Antibody variants against a Hymenobacter four helix bundle protein

The starting design was an antibody Fv that lay across a mostly helical face of its target, a four helix bundle protein from Hymenobacter.

Target sequence: MANGGAKADNPVVRLSFELALAVLAYVEELEAGRRYVVARQLLRCGTSVGANVREAQHAESRADFVHKCKIAAKEAEETDYWLQLYQHAPAYPTPPAPLTETLLSVRRLLARIIISSKANAA

Starting design: VH: QVQLVQSGAEVKKPGASVKVSCKASGYTFTNPYMNWMRQAPGQGLEWMGWINSYSGLITYADKFQGRVTFTLDTSISTAYMELSRLRSDDTAVYYCARLVPRGDSKYSDKWGQGTLVTVSS VL: DVVMTQSPLSLPVTLGQPASISCRSSQSLVDDFGDISLHWYLQKPGQSPQLLIYLGSNRAWGVPDRFSGSGSGTDFTLKISRVEAEDVGVYYCMQSNLFSITFGQGTKLEIK

A model of the two together, with the target as the first chain:
């Protein structure tokens, strides 16, 4: 799989895609343990982060961009909540570092983007 | 005890390919990443890329884009690096290393023993 | 691309004396959250590299406390308070970011 090699790669788009792939892998583990309702819930919020990030790249205004980034950030916070629950639930597979650390990086990056975009709008 | 055991030394001719294996034990192979580096004789370390052993997503260093391929066989906890269209300046010791993510950073905390690949006419 | 520059490249040291190795990056390795993405490795003669210091100043498991890492921004230092014979080898600094890794050129530490 080619990395693309381009210097213009958008970090939040790239990282939220990596997050989505890790969520897919974890959902497979949940389904292997027959936790279908939980798996569906996590899949929706965990992959919505990247979907909203992608949508924000086509925003019609700075305000629209910030709004879509905030939606992505909200989905990332919900994803974090569920993963923290699974981390403390003995019957659940422990979320691996590639999932939890990527999520942390996405949450941090979205926060920086939102703060920077609001400051420039003032 | 975490171990990364690499395949043995190889001698190749220019234009050939080489595939180096890296078998992991003593930890959950899909957690975290696998890193690949090389070191030409008497030279420093050079990063080749990493693979997310959980998701399968790969990041190649720009220099090796198009010539290197990383793969996994999770059933035997083994990572592979294949370098094609070998040149004499590809002669090096190739290393795999476990790559641990911490926030935005990553570092390798355990390295394989290295695999010498010699490319000569 | 982030460029990592080490100095000195060759470091002869008398046994029992302190040693200091500098690493400079072309970009800040400290983020808005205070996390430092700079790591140090030692490659002893004939061996694979081993982790010494991660995230700027944390000693890896089993690393003696005579090793310390410090620095901020673009300037980082590895110090050895008293060099022992087993400290001989090549020291590398390494940066990582979301999508890449870069090593310094290496500093060869030799006794006397």
């Amino acid at each position: 799989m080619a990395n693309g090699g381009a210097k213009a790669d958008n970090p939040v788009v790239r990282l939220s895609f990596e997050l989505a792939l890790a969520v897919l892998a974890y959902v497979e583990e949940l389904e292997a343990g027959r936790r279908y309702v939980v798996a569906r819930q996590l899949l929706r919020c965990g992959t919505s982060v990247g979907a909203n990030v992608r949508e924000a790249q086509h925003a019609e205004s700075r305000a629209d961009f910030v709004h879509k980034c905030k939606i992505a950030a909200k989905e990332a916070e919900e994803t974090d909540y569920w993963l923290q629950l699974y981390q403390h639930a003995p019957a659940y597979p422990t979320p691996p570092a590639p999932l939890t650390e990527t999520l942390l990086s996405v949450r941090r990056l979205l926060a920086r983007i939102i703060i920077s975009s609001k400051a420039n709008a003032a | 005890q975490v171990q990364l055991v690499q395949s043995g030394a190889e001698v190749k001719k220019p234009g050939a390919s080489v595939k180096v294996s890296c078998k992991a034990s003593g930890y959950t192979f899909t957690n975290p990443y696998m890193n690949w580096m090389r070191q030409a004789p008497g030279q420093g370390l050079e990063w080749m890329g990493w693979i997310n052993s959980y998701s399968g997503l790969i990041t190649y260093a720009d220099k090796f884009q198009g010539r290197v391929t990383f793969t996994l066989d999770t059933s035997i906890s083994t990572a592979y690096m294949e370098l094609s269209r070998l040149r004499s300046d590809d002669t090096a010791v190739y290393y795999c290393a476990r790559l641990v993510p911490r926030g935005d950073s990553k570092y390798s905390d355990k390295w394989g023993q290295g695999t010498l690949v010699t490319v000569s006419s | 691309d982030v460029v990592m520059t080490q100095s000195p490249l060759s470091l002869p040291v008398t046994l029992g004396q302190p040693a200091s190795i500098s690493c400079r990056s072309s970009q800040s390795l400290v983020d808005d959250f205070g996390d430092i993405s700079l790591h140090w490795y030692l490659q002893k003669p004939g061996q694979s590299p081993q982790l010494l210091i991660y995230l700027g100043s944390n000693r890896a498991w089993g690393v003696p406390d005579r090793f310390s890492g410090s620095g901020s921004g673009t300037d980082f230092t590895l110090k050895i308070s008293r060099v022992e014979a087993e400290d001989v080898g090549v020291y590398y600094c390494m940066q990582s970011n979301l999508f890449s890794i870069t090593f310094g050129q290496g500093t060869k530490l030799e006794i006397k």

Residues are numbered sequentially along each chain. Heavy-chain Y54, S55 and L57 in CDR-H2 covered a largely nonpolar patch around target L21, A22 and A25, while heavy-chain Y33 and N52 hydrogen-bonded to target E18. CDR-H3 lay along target A97, E101 and S105. Light-chain F33 and D35 met target R108, and light-chain L98 and F99 rested on target L15. All structures, and all verdicts of stronger, weaker or unchanged binding, were computed rather than measured.

1. Heavy-chain R102->K with light-chain F33->W was predicted to be advantageous, and this candidate became the baseline. The lysine in CDR-H3 only grazed target E101, as the arginine had. In CDR-L1, tryptophan replaced phenylalanine against target R108. A broader ring may suit that flat guanidinium group, but neither mutation was tested alone.

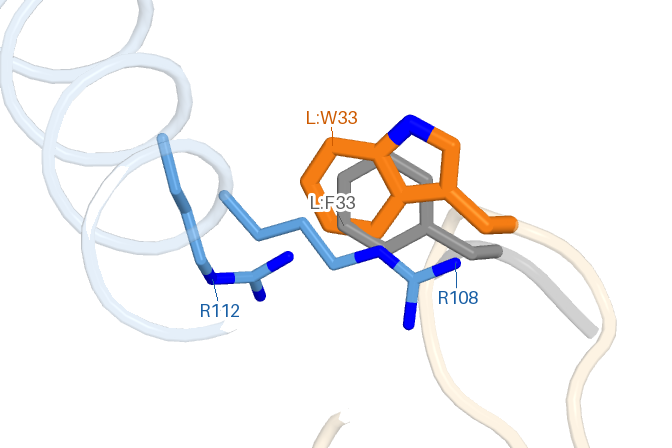
Light-chain F33->W, with the old side chain in gray, the new one in orange, and target R108 and R112 in blue. Throughout, dashed lines are the polar contacts of just the one model drawn; the text counts only contacts that most of the models share.

2. Heavy-chain P101->Y with light-chain W33->Y was predicted to be severely damaging. The proline had rested on target A97 and E101, and the tryptophan on target R108, but this candidate could not be placed reliably. Tyrosine may have fitted the proline's site poorly, though there were no dependable new contacts to confirm it.

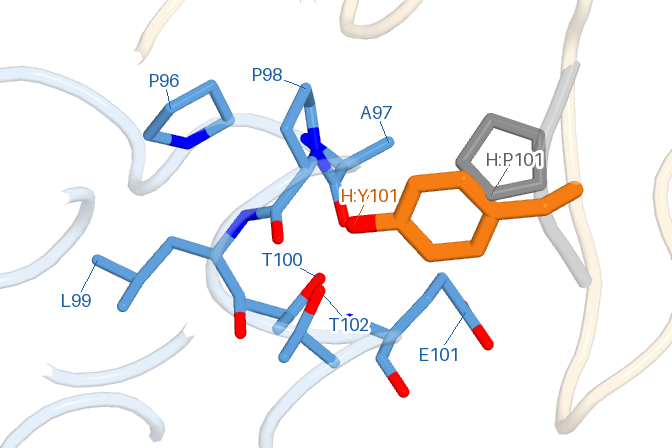
Heavy-chain P101->Y, laid onto the baseline pose near target A97, P98 and E101.

3. The heavy-chain mutations S55->V and L57->F were together predicted to be advantageous, and both were carried forward. Valine kept the serine's contact with target L21 and added A22. Phenylalanine extended the leucine's footprint from target E18 and L21 to R14 and F17, while heavy-chain T59 gained a hydrogen bond to target R14. Fuller nonpolar coverage of this helix probably explained the pair's benefit.

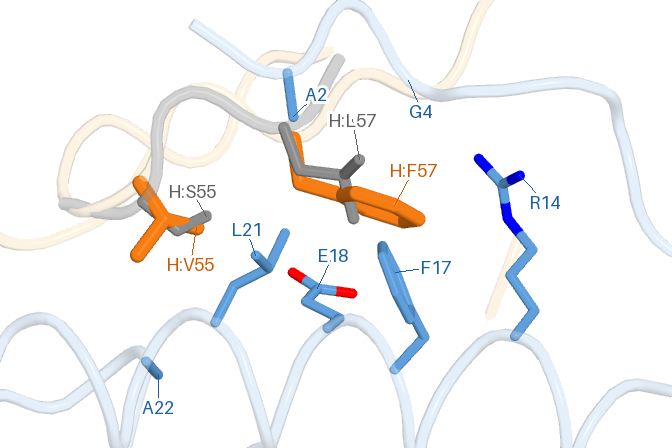
Heavy-chain S55->V and L57->F beside target R14, F17, E18, L21 and A22.

4. Heavy-chain G103->R with light-chain W33->F was predicted to be tolerated, with no clear gain, so the baseline stood. Arginine retained the glycine's backbone hydrogen bonds to target E101 and S105 and lay against target R108, which the smaller light-chain ring still touched. That brought two positive charges close, a cost perhaps offset by a new salt bridge from heavy-chain D104 to target R108.

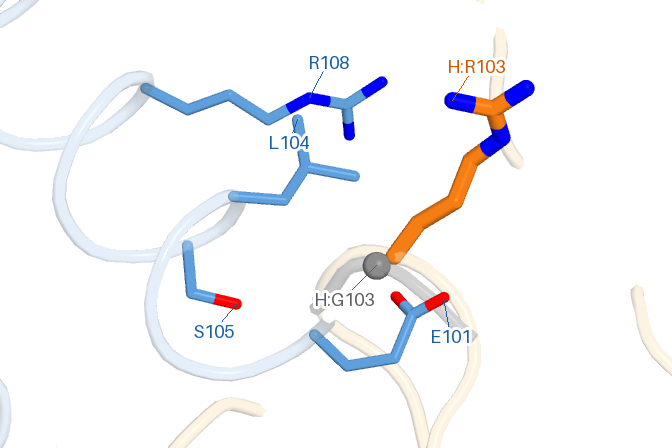
Heavy-chain G103->R with target E101, L104, S105 and R108.

5. Combining heavy-chain P101->L with light-chain D35->S was predicted to be damaging. Leucine touched target E101 but no longer A97, and serine gave up the aspartate's salt bridge to target R108. Heavy-chain Y33 also lost a hydrogen bond to target T102. Either mutation could have been responsible.

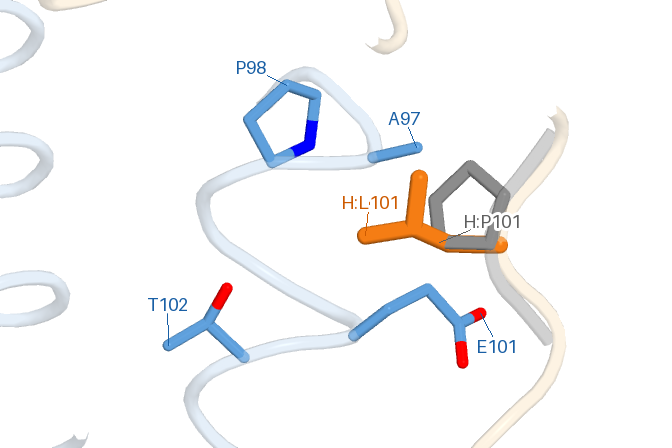
Heavy-chain P101->L with target A97, P98, E101 and T102.

6. On its own, heavy-chain P101->N was predicted to be severely damaging. Asparagine kept the contact with target E101 and lost A97, while heavy-chain N31 replaced heavy-chain P32 against target P98. These small shifts hardly explained so large a penalty. Proline restricts the backbone, so it may also have helped shape CDR-H3 in this baseline.

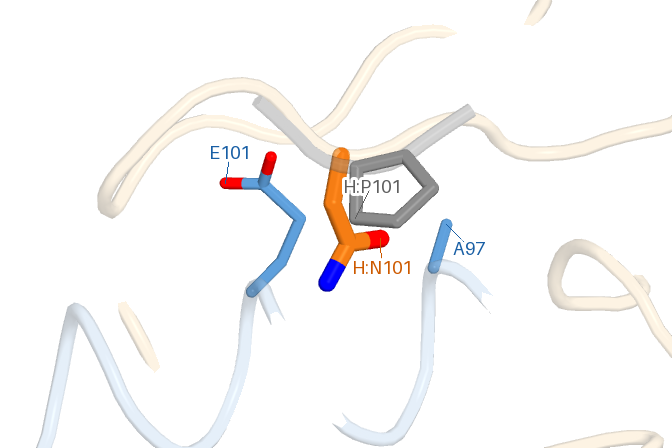
Heavy-chain P101->N beside target A97 and E101.

7. For heavy-chain N31->L and N52->P, the predicted effect was severely damaging. The first asparagine had touched target P96 and hydrogen-bonded to the backbone of A97, and the second had bonded to target E18. No trustworthy binding arrangement emerged. Neither new side chain could supply those bonds, and proline may have distorted CDR-H2.

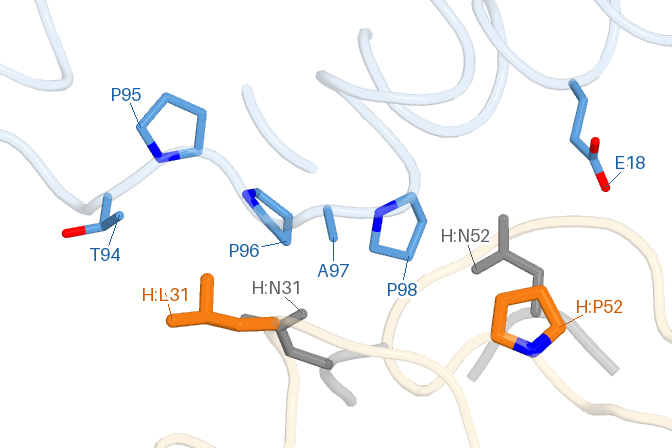
Heavy-chain N31->L and N52->P with target E18, P96, A97 and P98.

8. The candidate carrying heavy-chain F57->V and I58->L was predicted to be tolerated, but did not displace the baseline. Valine touched only target E18, giving up R14, F17 and L21. The backbone hydrogen bond from heavy-chain position 58 to target R14 disappeared, as did the bond from heavy-chain Y33 to target E18. The contacts did not explain why these losses cost so little.

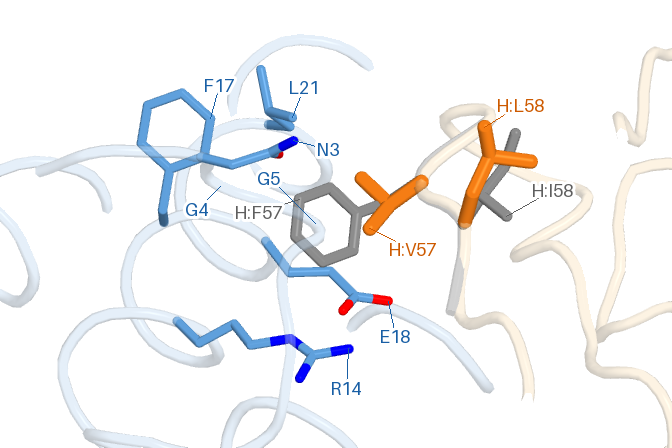
Heavy-chain F57->V and I58->L with target R14, F17, E18 and L21.

9. Heavy-chain N52->Y and T59->W were jointly predicted to be severely damaging. The original side chains had hydrogen-bonded to target E18 and R14, respectively, and the candidate's position on the target became uncertain. Two bulky rings may have crowded sites suited to compact polar groups.

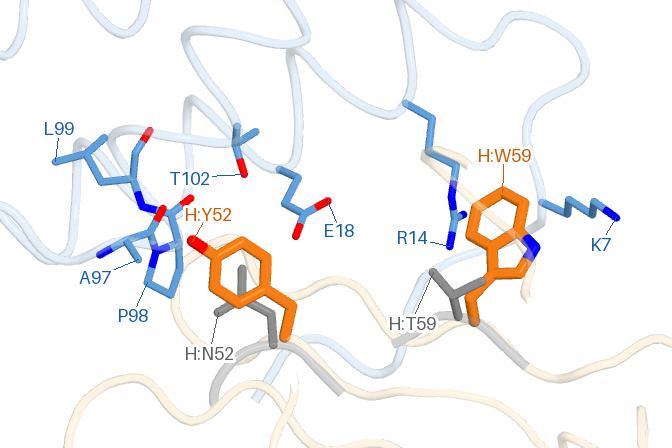
Heavy-chain N52->Y and T59->W, superimposed on the baseline pose near target R14 and E18.

10. A damaging effect was predicted for heavy-chain N31->D and K102->L. Aspartate preserved the contact with target P96 and the bond to the A97 backbone, and added P98. Leucine, like lysine, scarcely reached target E101. The contacts offered no explanation, although both mutations made the binder more negative near that glutamate, which may have been unfavorable.

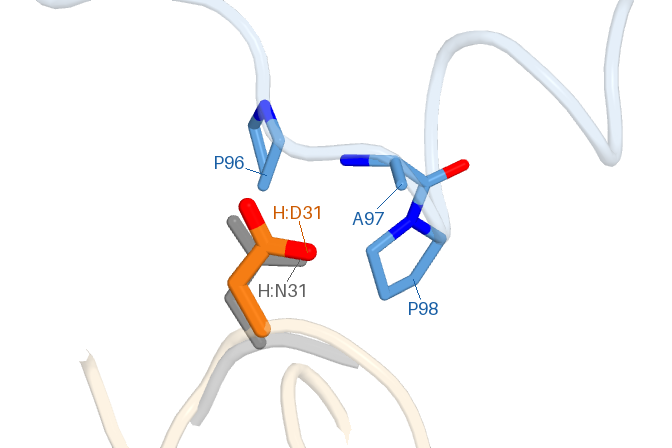
Heavy-chain N31->D beside target P96, A97 and P98.

11. Heavy-chain P32->W and P101->D were predicted to be tolerated together, and the baseline was retained. Tryptophan only brushed target P98, where proline had sat firmly, and aspartate touched target E101 but not A97. Heavy-chain N31 lost its bond to target A97, and heavy-chain Y54 its packing against target Y26. The tryptophan may have compensated for losing the CDR-H3 proline, but the contacts did not show how.

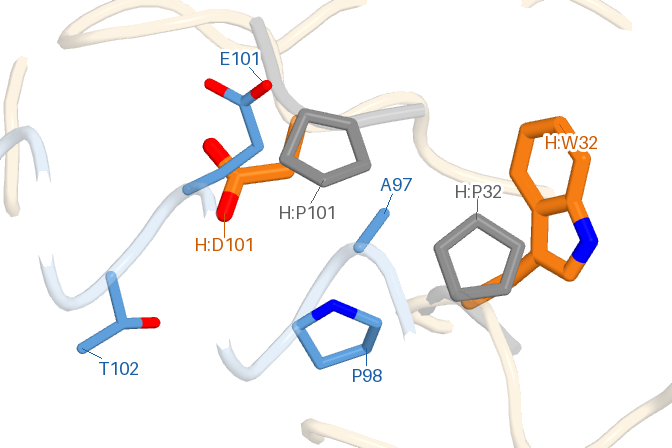
Heavy-chain P32->W and P101->D with target A97, P98, E101 and T102.

12. Pairing heavy-chain P101->I with K102->N was predicted to be severely damaging. Proline had lain against target A97 and E101, with lysine at the fringe of the interface, and the candidate yielded no convincing complex. Given candidate 6, losing the proline was the likelier cause, though the asparagine may have contributed.

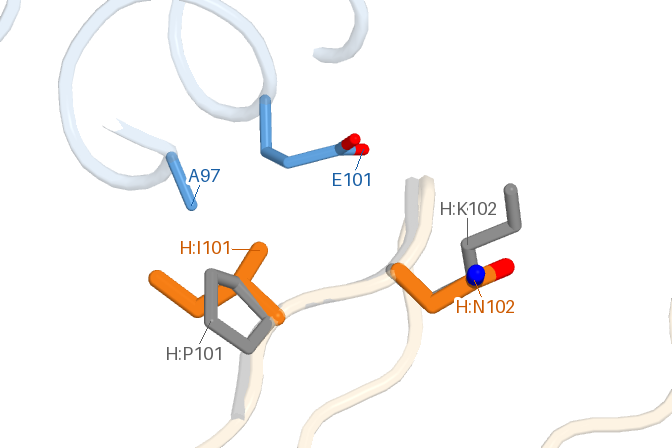
Heavy-chain P101->I and K102->N, overlaid on the baseline pose beside target A97 and E101.

13. The single mutation heavy-chain P32->Y was predicted to be advantageous and joined the baseline. The contacts did not account for this. Tyrosine touched target P98 less than proline had, heavy-chain N31 let go of target P96 and A97, and heavy-chain Y54 stopped packing against target Y26. An aromatic residue here may have helped CDR-H1 settle, which would also fit candidate 11.

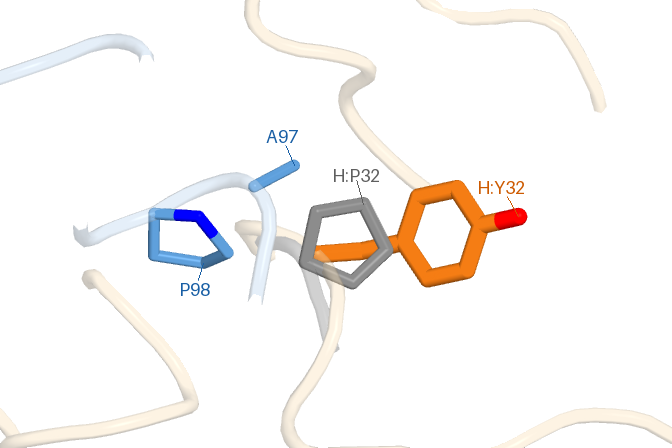
Heavy-chain P32->Y near target A97 and P98.

14. Heavy-chain G103->A with light-chain W33->D was predicted to be tolerated, essentially neutral, and was not kept. Alanine retained the backbone bond to target E101, lost the one to S105, and nestled against both residues and L104. Aspartate traded the tryptophan's packing on target R108 and R112 for a salt bridge to R108, which heavy-chain D104 also engaged. Heavy-chain P101 shifted from target E101 to P98. The gains and losses plausibly cancelled.

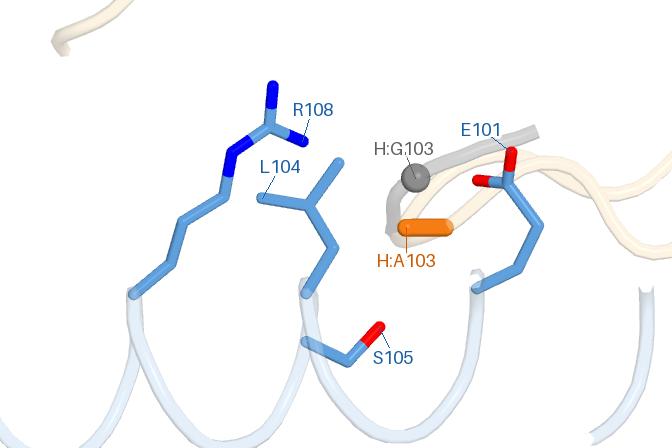
Heavy-chain G103->A with target E101, L104, S105 and R108.

Candidate 13 was the best overall and was predicted to bind far better than the start. It carried heavy-chain P32->Y, S55->V, L57->F and R102->K, together with light-chain F33->W.

Final design: VH: QVQLVQSGAEVKKPGASVKVSCKASGYTFTNYYMNWMRQAPGQGLEWMGWINSYVGFITYADKFQGRVTFTLDTSISTAYMELSRLRSDDTAVYYCARLVPKGDSKYSDKWGQGTLVTVSS VL: DVVMTQSPLSLPVTLGQPASISCRSSQSLVDDWGDISLHWYLQKPGQSPQLLIYLGSNRAWGVPDRFSGSGSGTDFTLKISRVEAEDVGVYYCMQSNLFSITFGQGTKLEIK

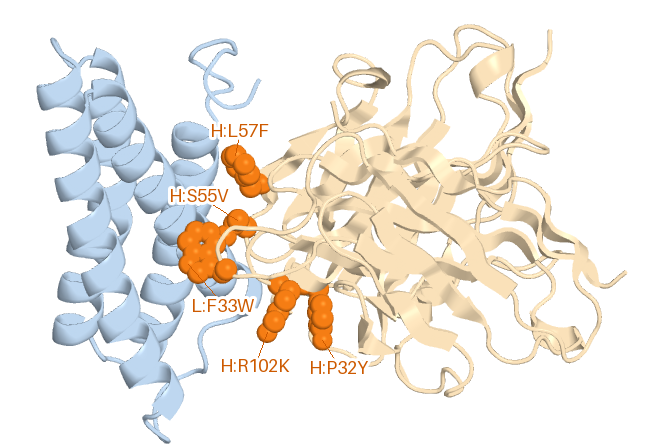
The whole final complex, with the target in pale blue, the binder in pale orange and the side chains that differ from the start as orange spheres.

The predictions favored nonpolar and aromatic coverage of the target helix from F17 to A25, supplied by heavy-chain Y54, V55 and F57, although valine was tolerated at 57 in one pair. Polar partners bordered this patch, with heavy-chain Y33 and N52 bonding to target E18 and heavy-chain T59 to target R14. Light-chain L98 and F99 covered target L15. Target R108 and R112 were met by acidic light-chain D31, D32 and D35 and by light-chain W33, where phenylalanine or aspartate also served alongside a second mutation.

In the heavy chain, the predictions preferred tyrosine at 32 and proline at 101, whose replacement was damaging except as aspartate alongside P32->W. Heavy-chain position 103, which bonded through its backbone, was more permissive. On the weaker evidence of paired mutations, the changes to avoid were proline or a bulky ring at heavy-chain 52, tryptophan at heavy-chain 59, replacement of heavy-chain N31, and loss of the charge at heavy-chain 102 or light-chain 35.